# Mutating a minibinder against phosphoribosylaminoimidazole synthetase

The target is phosphoribosylaminoimidazole synthetase from Polycladospora coralii, possibly a single domain of it: MKVKCIKNKRYMFPRELVMQGNTLTTIFKGLCIDGVYNVYGMCLSGGEIKYLLHDKYAYAMWYYADLFEVIDHRLPSDWYHTFLGYRENSVSNVWGYKELIMHTNHFDDLVDLKEEALEIFHLRKKQMDHMYNRED

The starting binder has 91 residues: MSEKLKKALEQLRKLKKAFEKLDPKAFFPQMSLPQRGAYLKSLPGFDPKVREEVFKAAKKGNEEAIELLEELLEVLQDFPQFRQAFFGIRR

Computed backbone of the complex, before any changes:
């Protein structure tokens, strides 16, 4: 799946702040408006879809899906899915490459910038980039 | 206020001050992604237990916790990987 960035600002309600009626404006500086990004995974948390992208700083980062317009709807045929249950402030669903689903620690290790997790991500990114560059 | 929460708030203020001193243009080009991860782990306020205590208090309406989280979120907008690691959703 390929997405085009349509905005880099979002009003956010940190879950703990919503009871006070407070909002935070967040600026996603890792995104270029009109930039095209390949999607390497998806997750659902707090009722919102997020995309795993390789941003302009070369980070593996989760971004809210409402920052984008989908411009190529194809998904890799070798993606996996898992349902983790509905838990407060947690991910309920993950879609993506094998290690993102099947390796218990990979999701969190990638968020924590662990070297082994980054190596796995870059290998899978390279494979998925080849698939996304196909025209058919 | 509990002693556990008081210590957690103090550690999180130290985290905020550490990032306020960083120049994001100098910081990002000088570190590899694993080096940034190692730096993050060295910061006391980035302990998952500290984060959990402060978020719990903020959810219950603790004004000091809410204000500190808002300030930290603003400071970390120039450090997106650390922002994701602190505020991001975990499995």

The site combines exposed hydrophobic side chains, including target L24, Y59, M61, W62 and F107, with charged ones such as target K29, D112 and K114. The binder covers it with helices 3 to 6 and its C-terminal tail. Every structure and binding effect here is computed, not measured.

## Trial 1: K41Y

Binder K41, on helix 3, sits near the like charge of target K114. The K41Y variant, modelled with the target, seems no different as a binder. The tyrosine hydrogen-bonds to target D112 and rests against K114, so relieving the repulsion is apparently not enough.

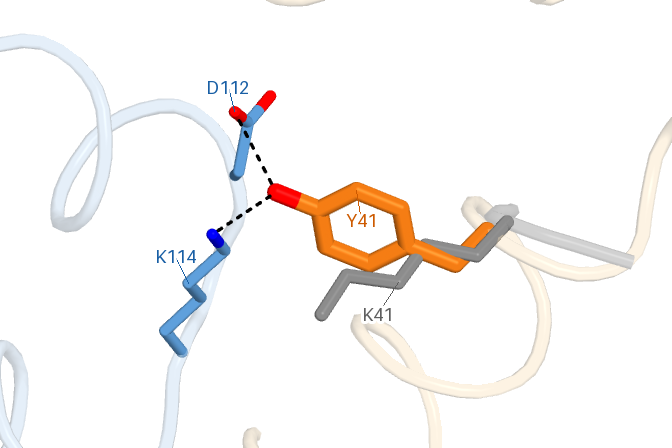
K41Y beside target D112 and K114, with the old side chain gray, the new one orange and target residues blue. Only one of the repeated predictions is pictured each time, with dashes for its possible hydrogen bonds; the text counts only contacts that most of the models share.

## Trial 2: P48S

Binder P48, on helix 4, has no lasting contact with the target. With P48S, the predicted complex seems just as tightly bound. Serine makes no stable contact either, which probably explains the indifference.

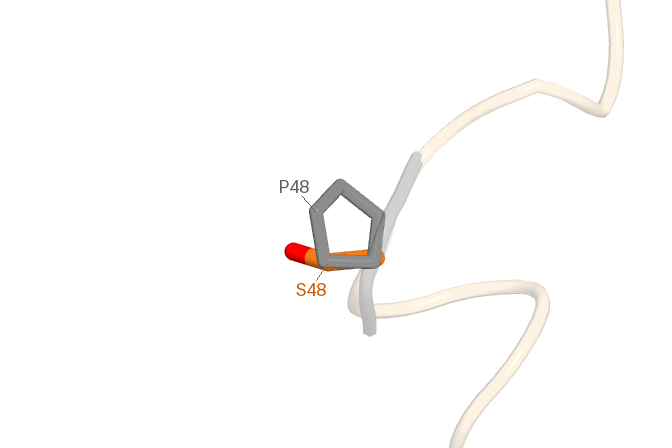
P48S, with no target residue near enough to draw.

## Trial 3: L33W and Q84Y

Binder L33 lies against target Y59 and L118, while Q84, on helix 6, contacts target M61 and hydrogen-bonds to the W62 backbone. The pair is predicted to impair binding. No reliable pose emerges; either ring may be too bulky for its place.

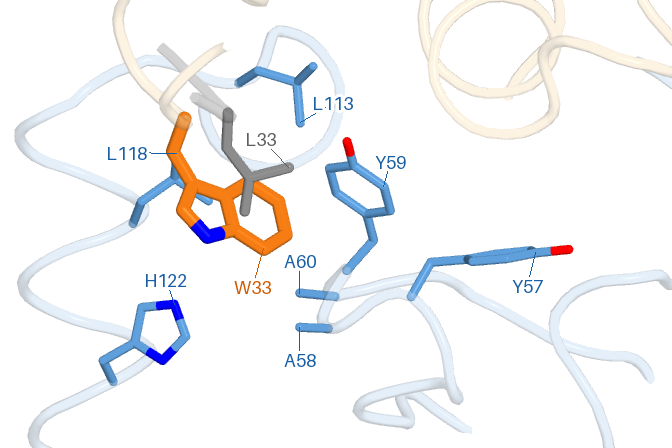
L33W among target residues including Y59, L113 and L118.

## Trial 4: P34K and R36K

On helix 3, binder P34 touches target E115 and L118, and R36 hydrogen-bonds to target Y59. The modelled variant binds about as well as the running best. K36 keeps that bond, while K34 gains a salt bridge to target E115 but leaves L118, perhaps an even trade.

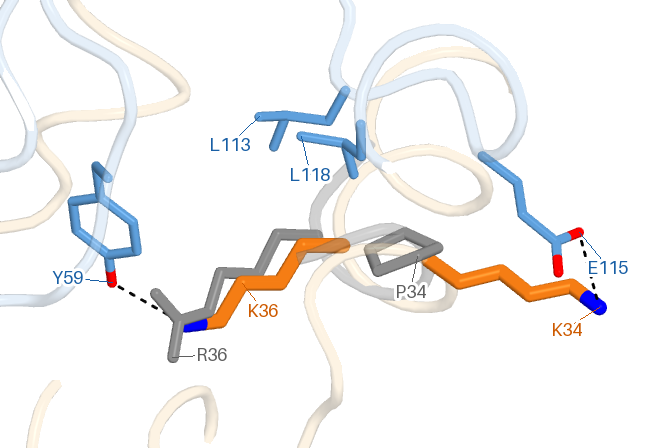
P34K and R36K with target Y59, L113, E115 and L118.

## Trial 5: A58N and G61W

Neither binder A58, on helix 4, nor G61, in the following loop, steadily touches the target. With both mutated, the predicted complex seems more loosely bound. Its pose is uncertain, so contacts offer no explanation, though the loop may need glycine's flexibility.

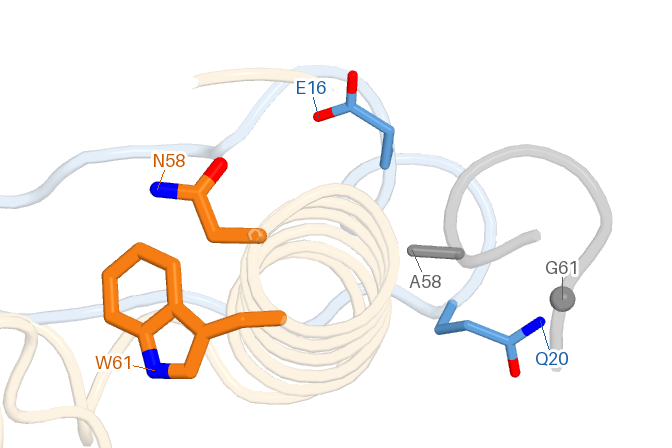
G61W and A58N laid onto the earlier pose, near target E16 and Q20.

## Trial 6: L73F and R90L

Binder L73, on helix 5, rests on target L24; tail residue R90 contacts target D108 and pairs with D112. These mutations weaken computed binding and leave no dependable pose. Leucine cannot make the salt bridge, but crowding by phenylalanine could equally be responsible.

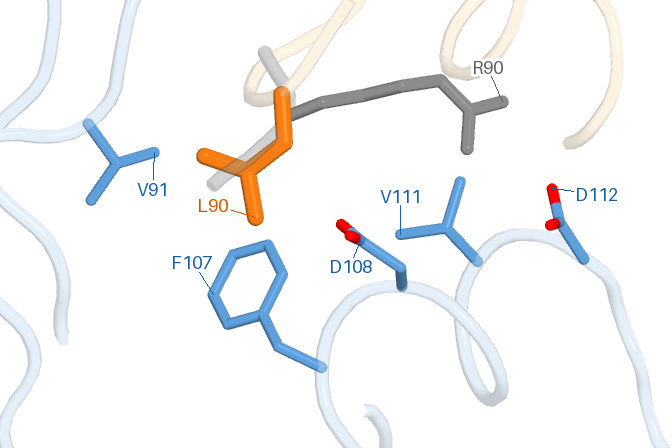
R90L with target V91, F107, D108, V111 and D112.

## Trial 7: Q77E and R83V

Binder Q77, on helix 5, grazes target I27 and K29, and R83, on helix 6, hydrogen-bonds to target T26. In the model, this variant is seemingly no stronger or weaker. Valine loses the bond, but the pose shifts and binder K41 pairs with target D112, possibly compensating.

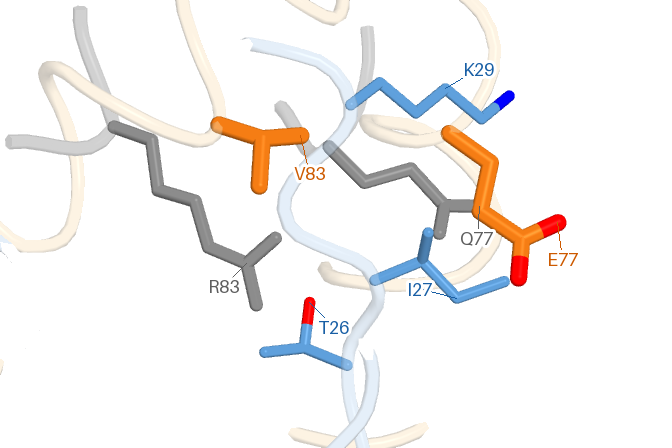
R83V and Q77E beside target T26, I27 and K29.

## Trial 8: L33M and G61I

Binder L33 meets target Y59 and L118, whereas G61 has no regular partner. With these mutations, the predicted complex seems far more loosely bound. There is no trustworthy pose to interpret. Both positions have appeared in other weakened pairs, but neither is tested alone.

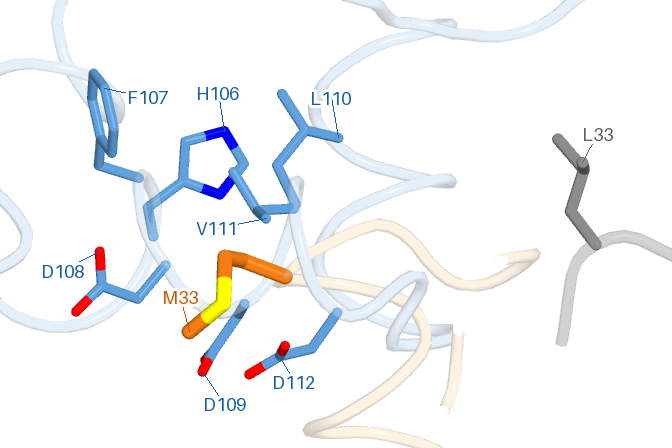
L33M laid onto the earlier pose, with target H106 through D112.

## Trial 9: P34S and K59E

Binder P34 contacts target E115 and L118, and K59, on helix 4, leans on target E16. The pair does not move predicted binding. S34 still reaches target E115, and E59 only brushes target N89, suggesting that neither original side chain is essential.

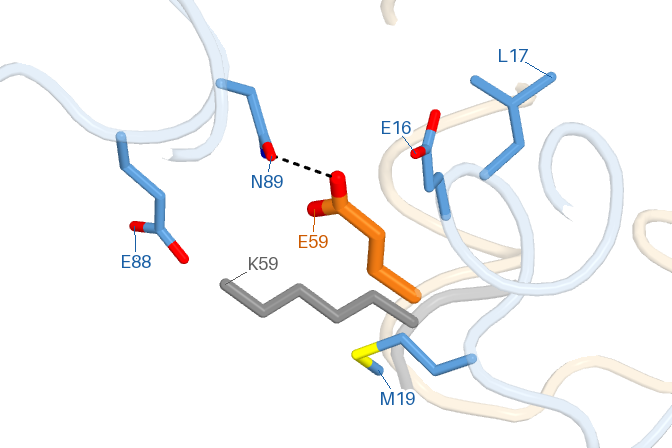
K59E near target E16, L17, E88 and N89.

## Trial 10: G37A and D78E

Binder G37, on helix 3, scarcely reaches target D112 and L113, while loop residue D78 forms a salt bridge with target K29. The modelled variant seems to bind much as before. Glutamate preserves the bridge, and alanine meets target L113, a gain perhaps offset by binder P34 losing its contacts.

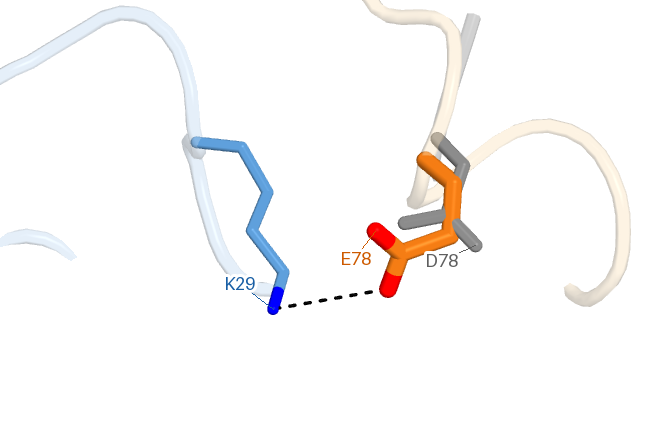
D78E beside target K29.

## Trial 11: K41R

The starting design is still the running best, with binder K41 close to target K114. With K41R, the predicted complex seems more tightly bound, and this becomes the running best. Arginine lies along target K114 and hydrogen-bonds to the D112 backbone. The charge is unchanged and tyrosine brought nothing, so the benefit probably comes from reaching that backbone.

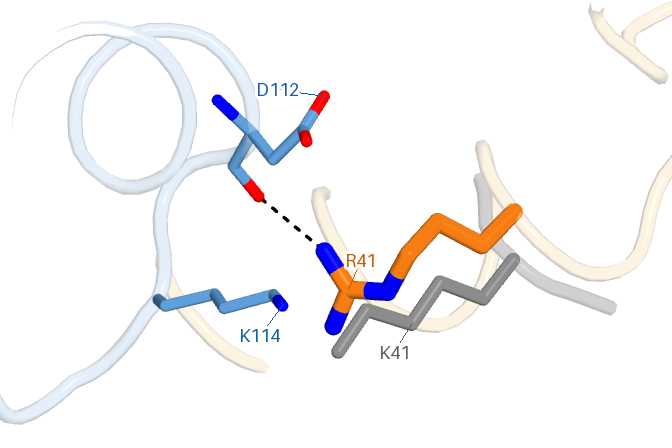
K41R with target D112 and K114.

## Trial 12: E63K and Q77E

On helix 5, binder E63 makes no consistent contact, while Q77 now hydrogen-bonds to the backbone of target T25. The pair improves predicted binding and is carried forward.

K63 stays unengaged, but E77 hydrogen-bonds to target T26 and the I27 backbone and forms a salt bridge with K29. That network is the likelier cause, although neither mutation is isolated. Q77E brought no gain alongside R83V, so it may need binder R83, which also bonds to target T26.

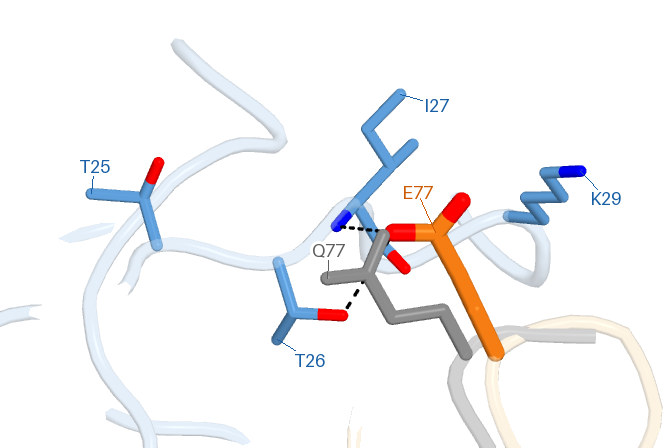
Q77E with target T25, T26, I27 and K29.

## Trial 13: Q81V and R83W

On helix 6, binder Q81 hydrogen-bonds to target Y59, and R83 to target T26 and the I27 backbone. The variant, as modelled, is a weaker binder. Both replacements keep nonpolar contacts but lose the hydrogen bonds, and binder F87 comes away from target M12 and F13. Disruption around position 83 is a plausible cause.

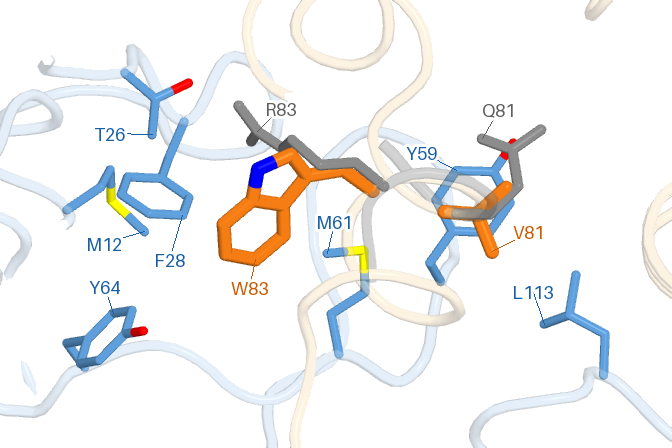
R83W and Q81V with target residues including M12, T26, F28 and Y59.

## Trial 14: G37F

Binder G37 lies just within reach of target D112 and L113. With G37F, the computed complex seems looser. The ring meets target L113, but binder P34, R36 and R41 lose contacts with target L118, Y59 and K114, respectively. Since alanine was tolerated, the larger group probably displaces helix 3.

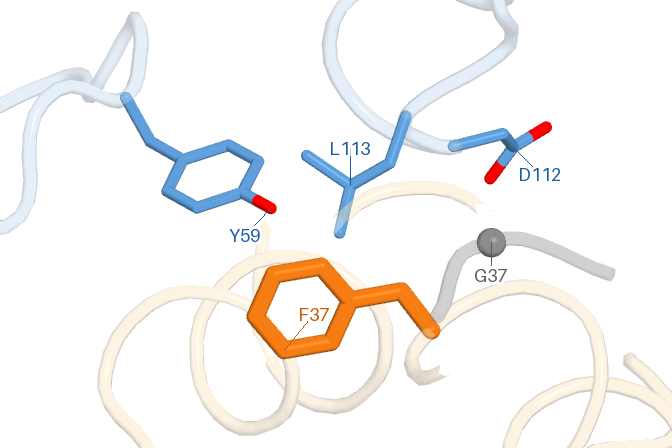
G37F beside target Y59, D112 and L113.

## Trial 15: F87R

Binder F87, on helix 6, sits against target M12 and F13. F87R is expected to impair binding. Arginine hardly reaches M12, and binder L69, E70 and L73 also lose contacts with this patch, as though the charge disrupts a shared hydrophobic cluster.

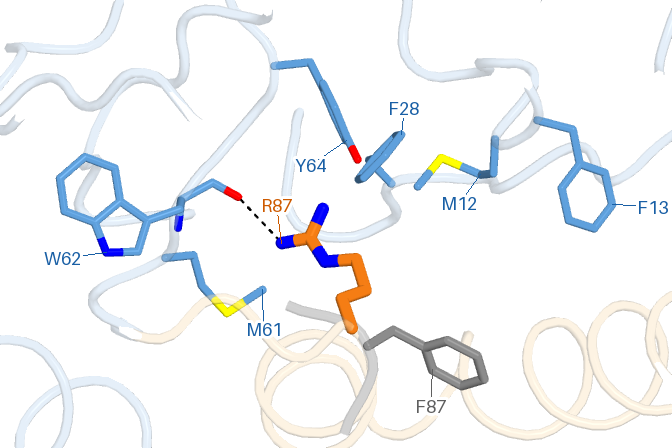
F87R among target residues including M12, F13 and F28.

## Trial 16: L68I and I89P

Binder L68, on helix 5, has no steady target partner; I89, in the tail, nestles among target C43, K50, W62, V91 and F107. The modelled variant is seemingly a stronger binder and becomes the running best. I68 gains no contact, and P89 retains all but V91. Contacts do not explain the gain, though proline may stiffen the tail.

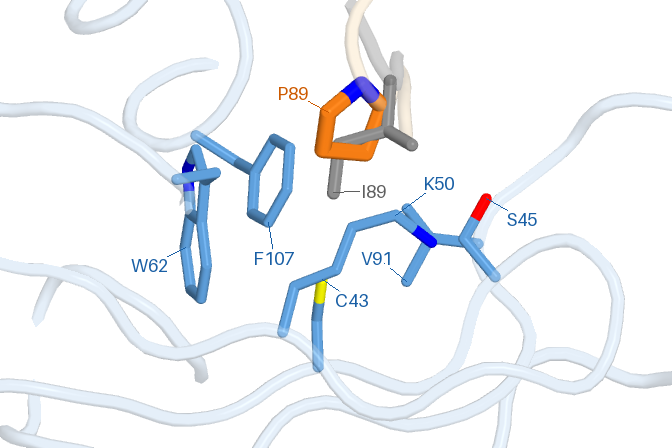
I89P with target C43, S45, K50, W62, V91 and F107.

## Trial 17: A58W and P80Y

Binder A58 now touches target L17, and P80, on helix 6, lies against target Y57 and Y59. With both enlarged, the predicted complex seems less tightly bound. W58 adds contacts with target F13 and P14, but Y80 leaves target Y59 and binder E77 loses its hydrogen bonds. Those losses probably outweigh the added packing.

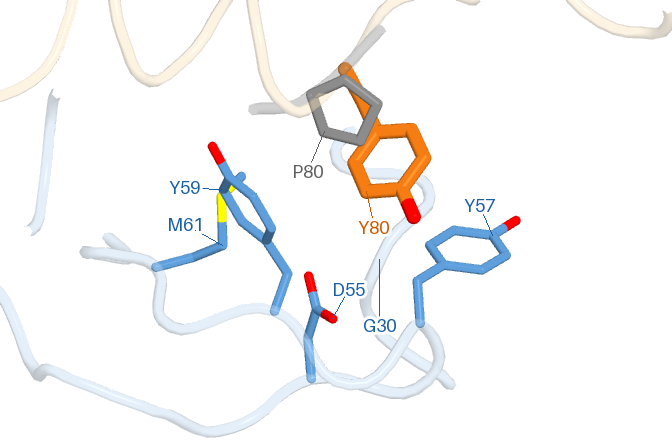
P80Y near target Y57, Y59 and M61.

## Trial 18: R36Q and Q81L

Binder R36 and Q81 both hydrogen-bond to target Y59, and Q81 also touches target L113. The pair strengthens computed binding, and both mutations are kept. Q36 merely skims target L113, while L81 lies against Y59 and L113. The hydrogen bonds appear dispensable, and leucine may suit this nonpolar surface better. Valine made similar contacts, but R83W may have masked any benefit.

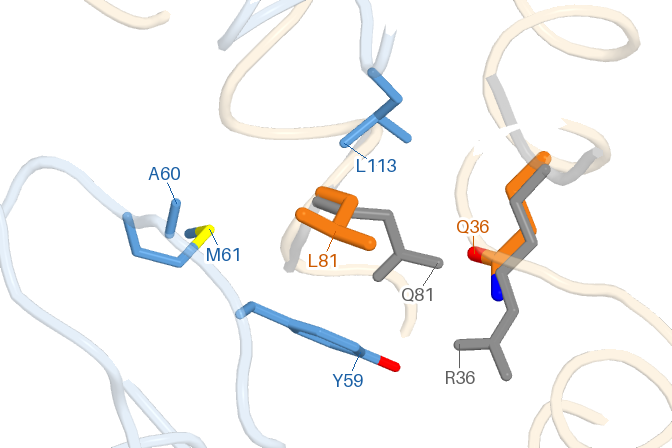
Q81L and R36Q with target Y59, A60, M61 and L113.

## Trial 19: G37L and I66Y

Binder G37 grazes target D112 and L113, and I66, on helix 5, rests on target L17. The modelled variant seems a far weaker binder. L37 reaches target L113 and Y66 adds target F13 and N22, yet binder P34, R41 and A58 lose packing. The resemblance to G37F suggests crowding at position 37, though tyrosine may contribute.

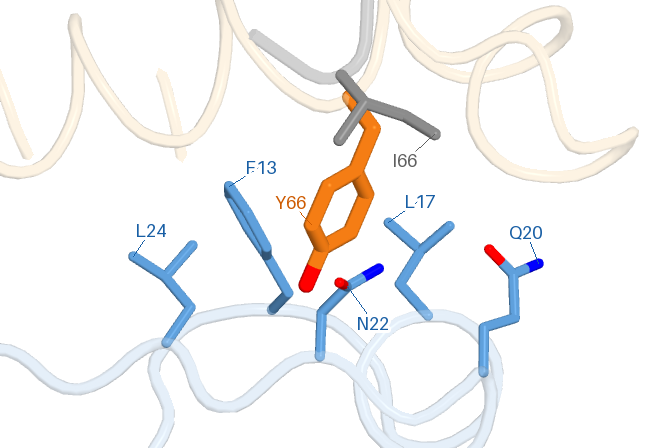
I66Y among target F13, L17, Q20, N22 and L24.

## The final design and what the target wants

The overall best comes from trial 18 and carries R36Q, K41R, E63K, L68I, Q77E, Q81L and I89P. It is predicted to bind far better than the start, with a confidently modelled interface.

Its sequence is: MSEKLKKALEQLRKLKKAFEKLDPKAFFPQMSLPQQGAYLRSLPGFDPKVREEVFKAAKKGNKEAIEILEELLEVLEDFPLFRQAFFGPRR

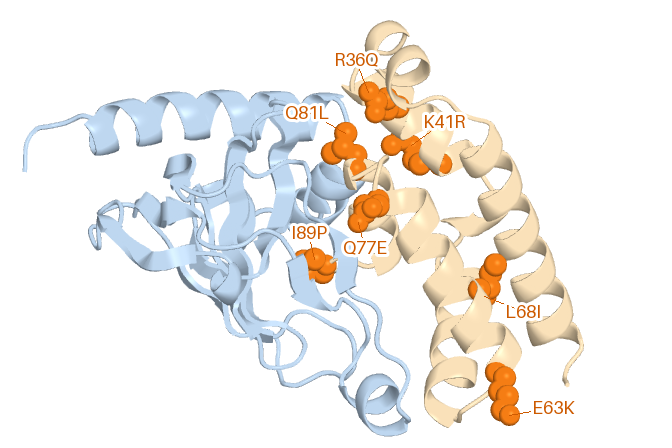
The final complex, with the target pale blue, the binder pale orange and side chains that differ from the start as orange spheres.

The predictions favor polar side chains that reach the target's backbone: binder R41 at target D112, binder E77 and R83 at the target's T26–I27 strand, and binder Q84 at target A60 and W62. The preferred design also has acids at binder 77 and 78 facing target K29, and binder R90 paired with target D112.

For packing, they favor binder L33, P80 and L81 around target Y59, binder L69, L73 and F87 by the target's M12–F13 patch, and binder P89 against target W62 and F107. Among the retained mutations, only K41R is tested alone; the others are supported as pairs.

The clearest things to avoid in the binder are bulk at 37 and arginine in place of F87. Paired mutations also argue, less directly, against replacing G61 or putting large aromatics at 80, 83 or 84. In these models, an extra contact seldom pays when it dislodges those around it.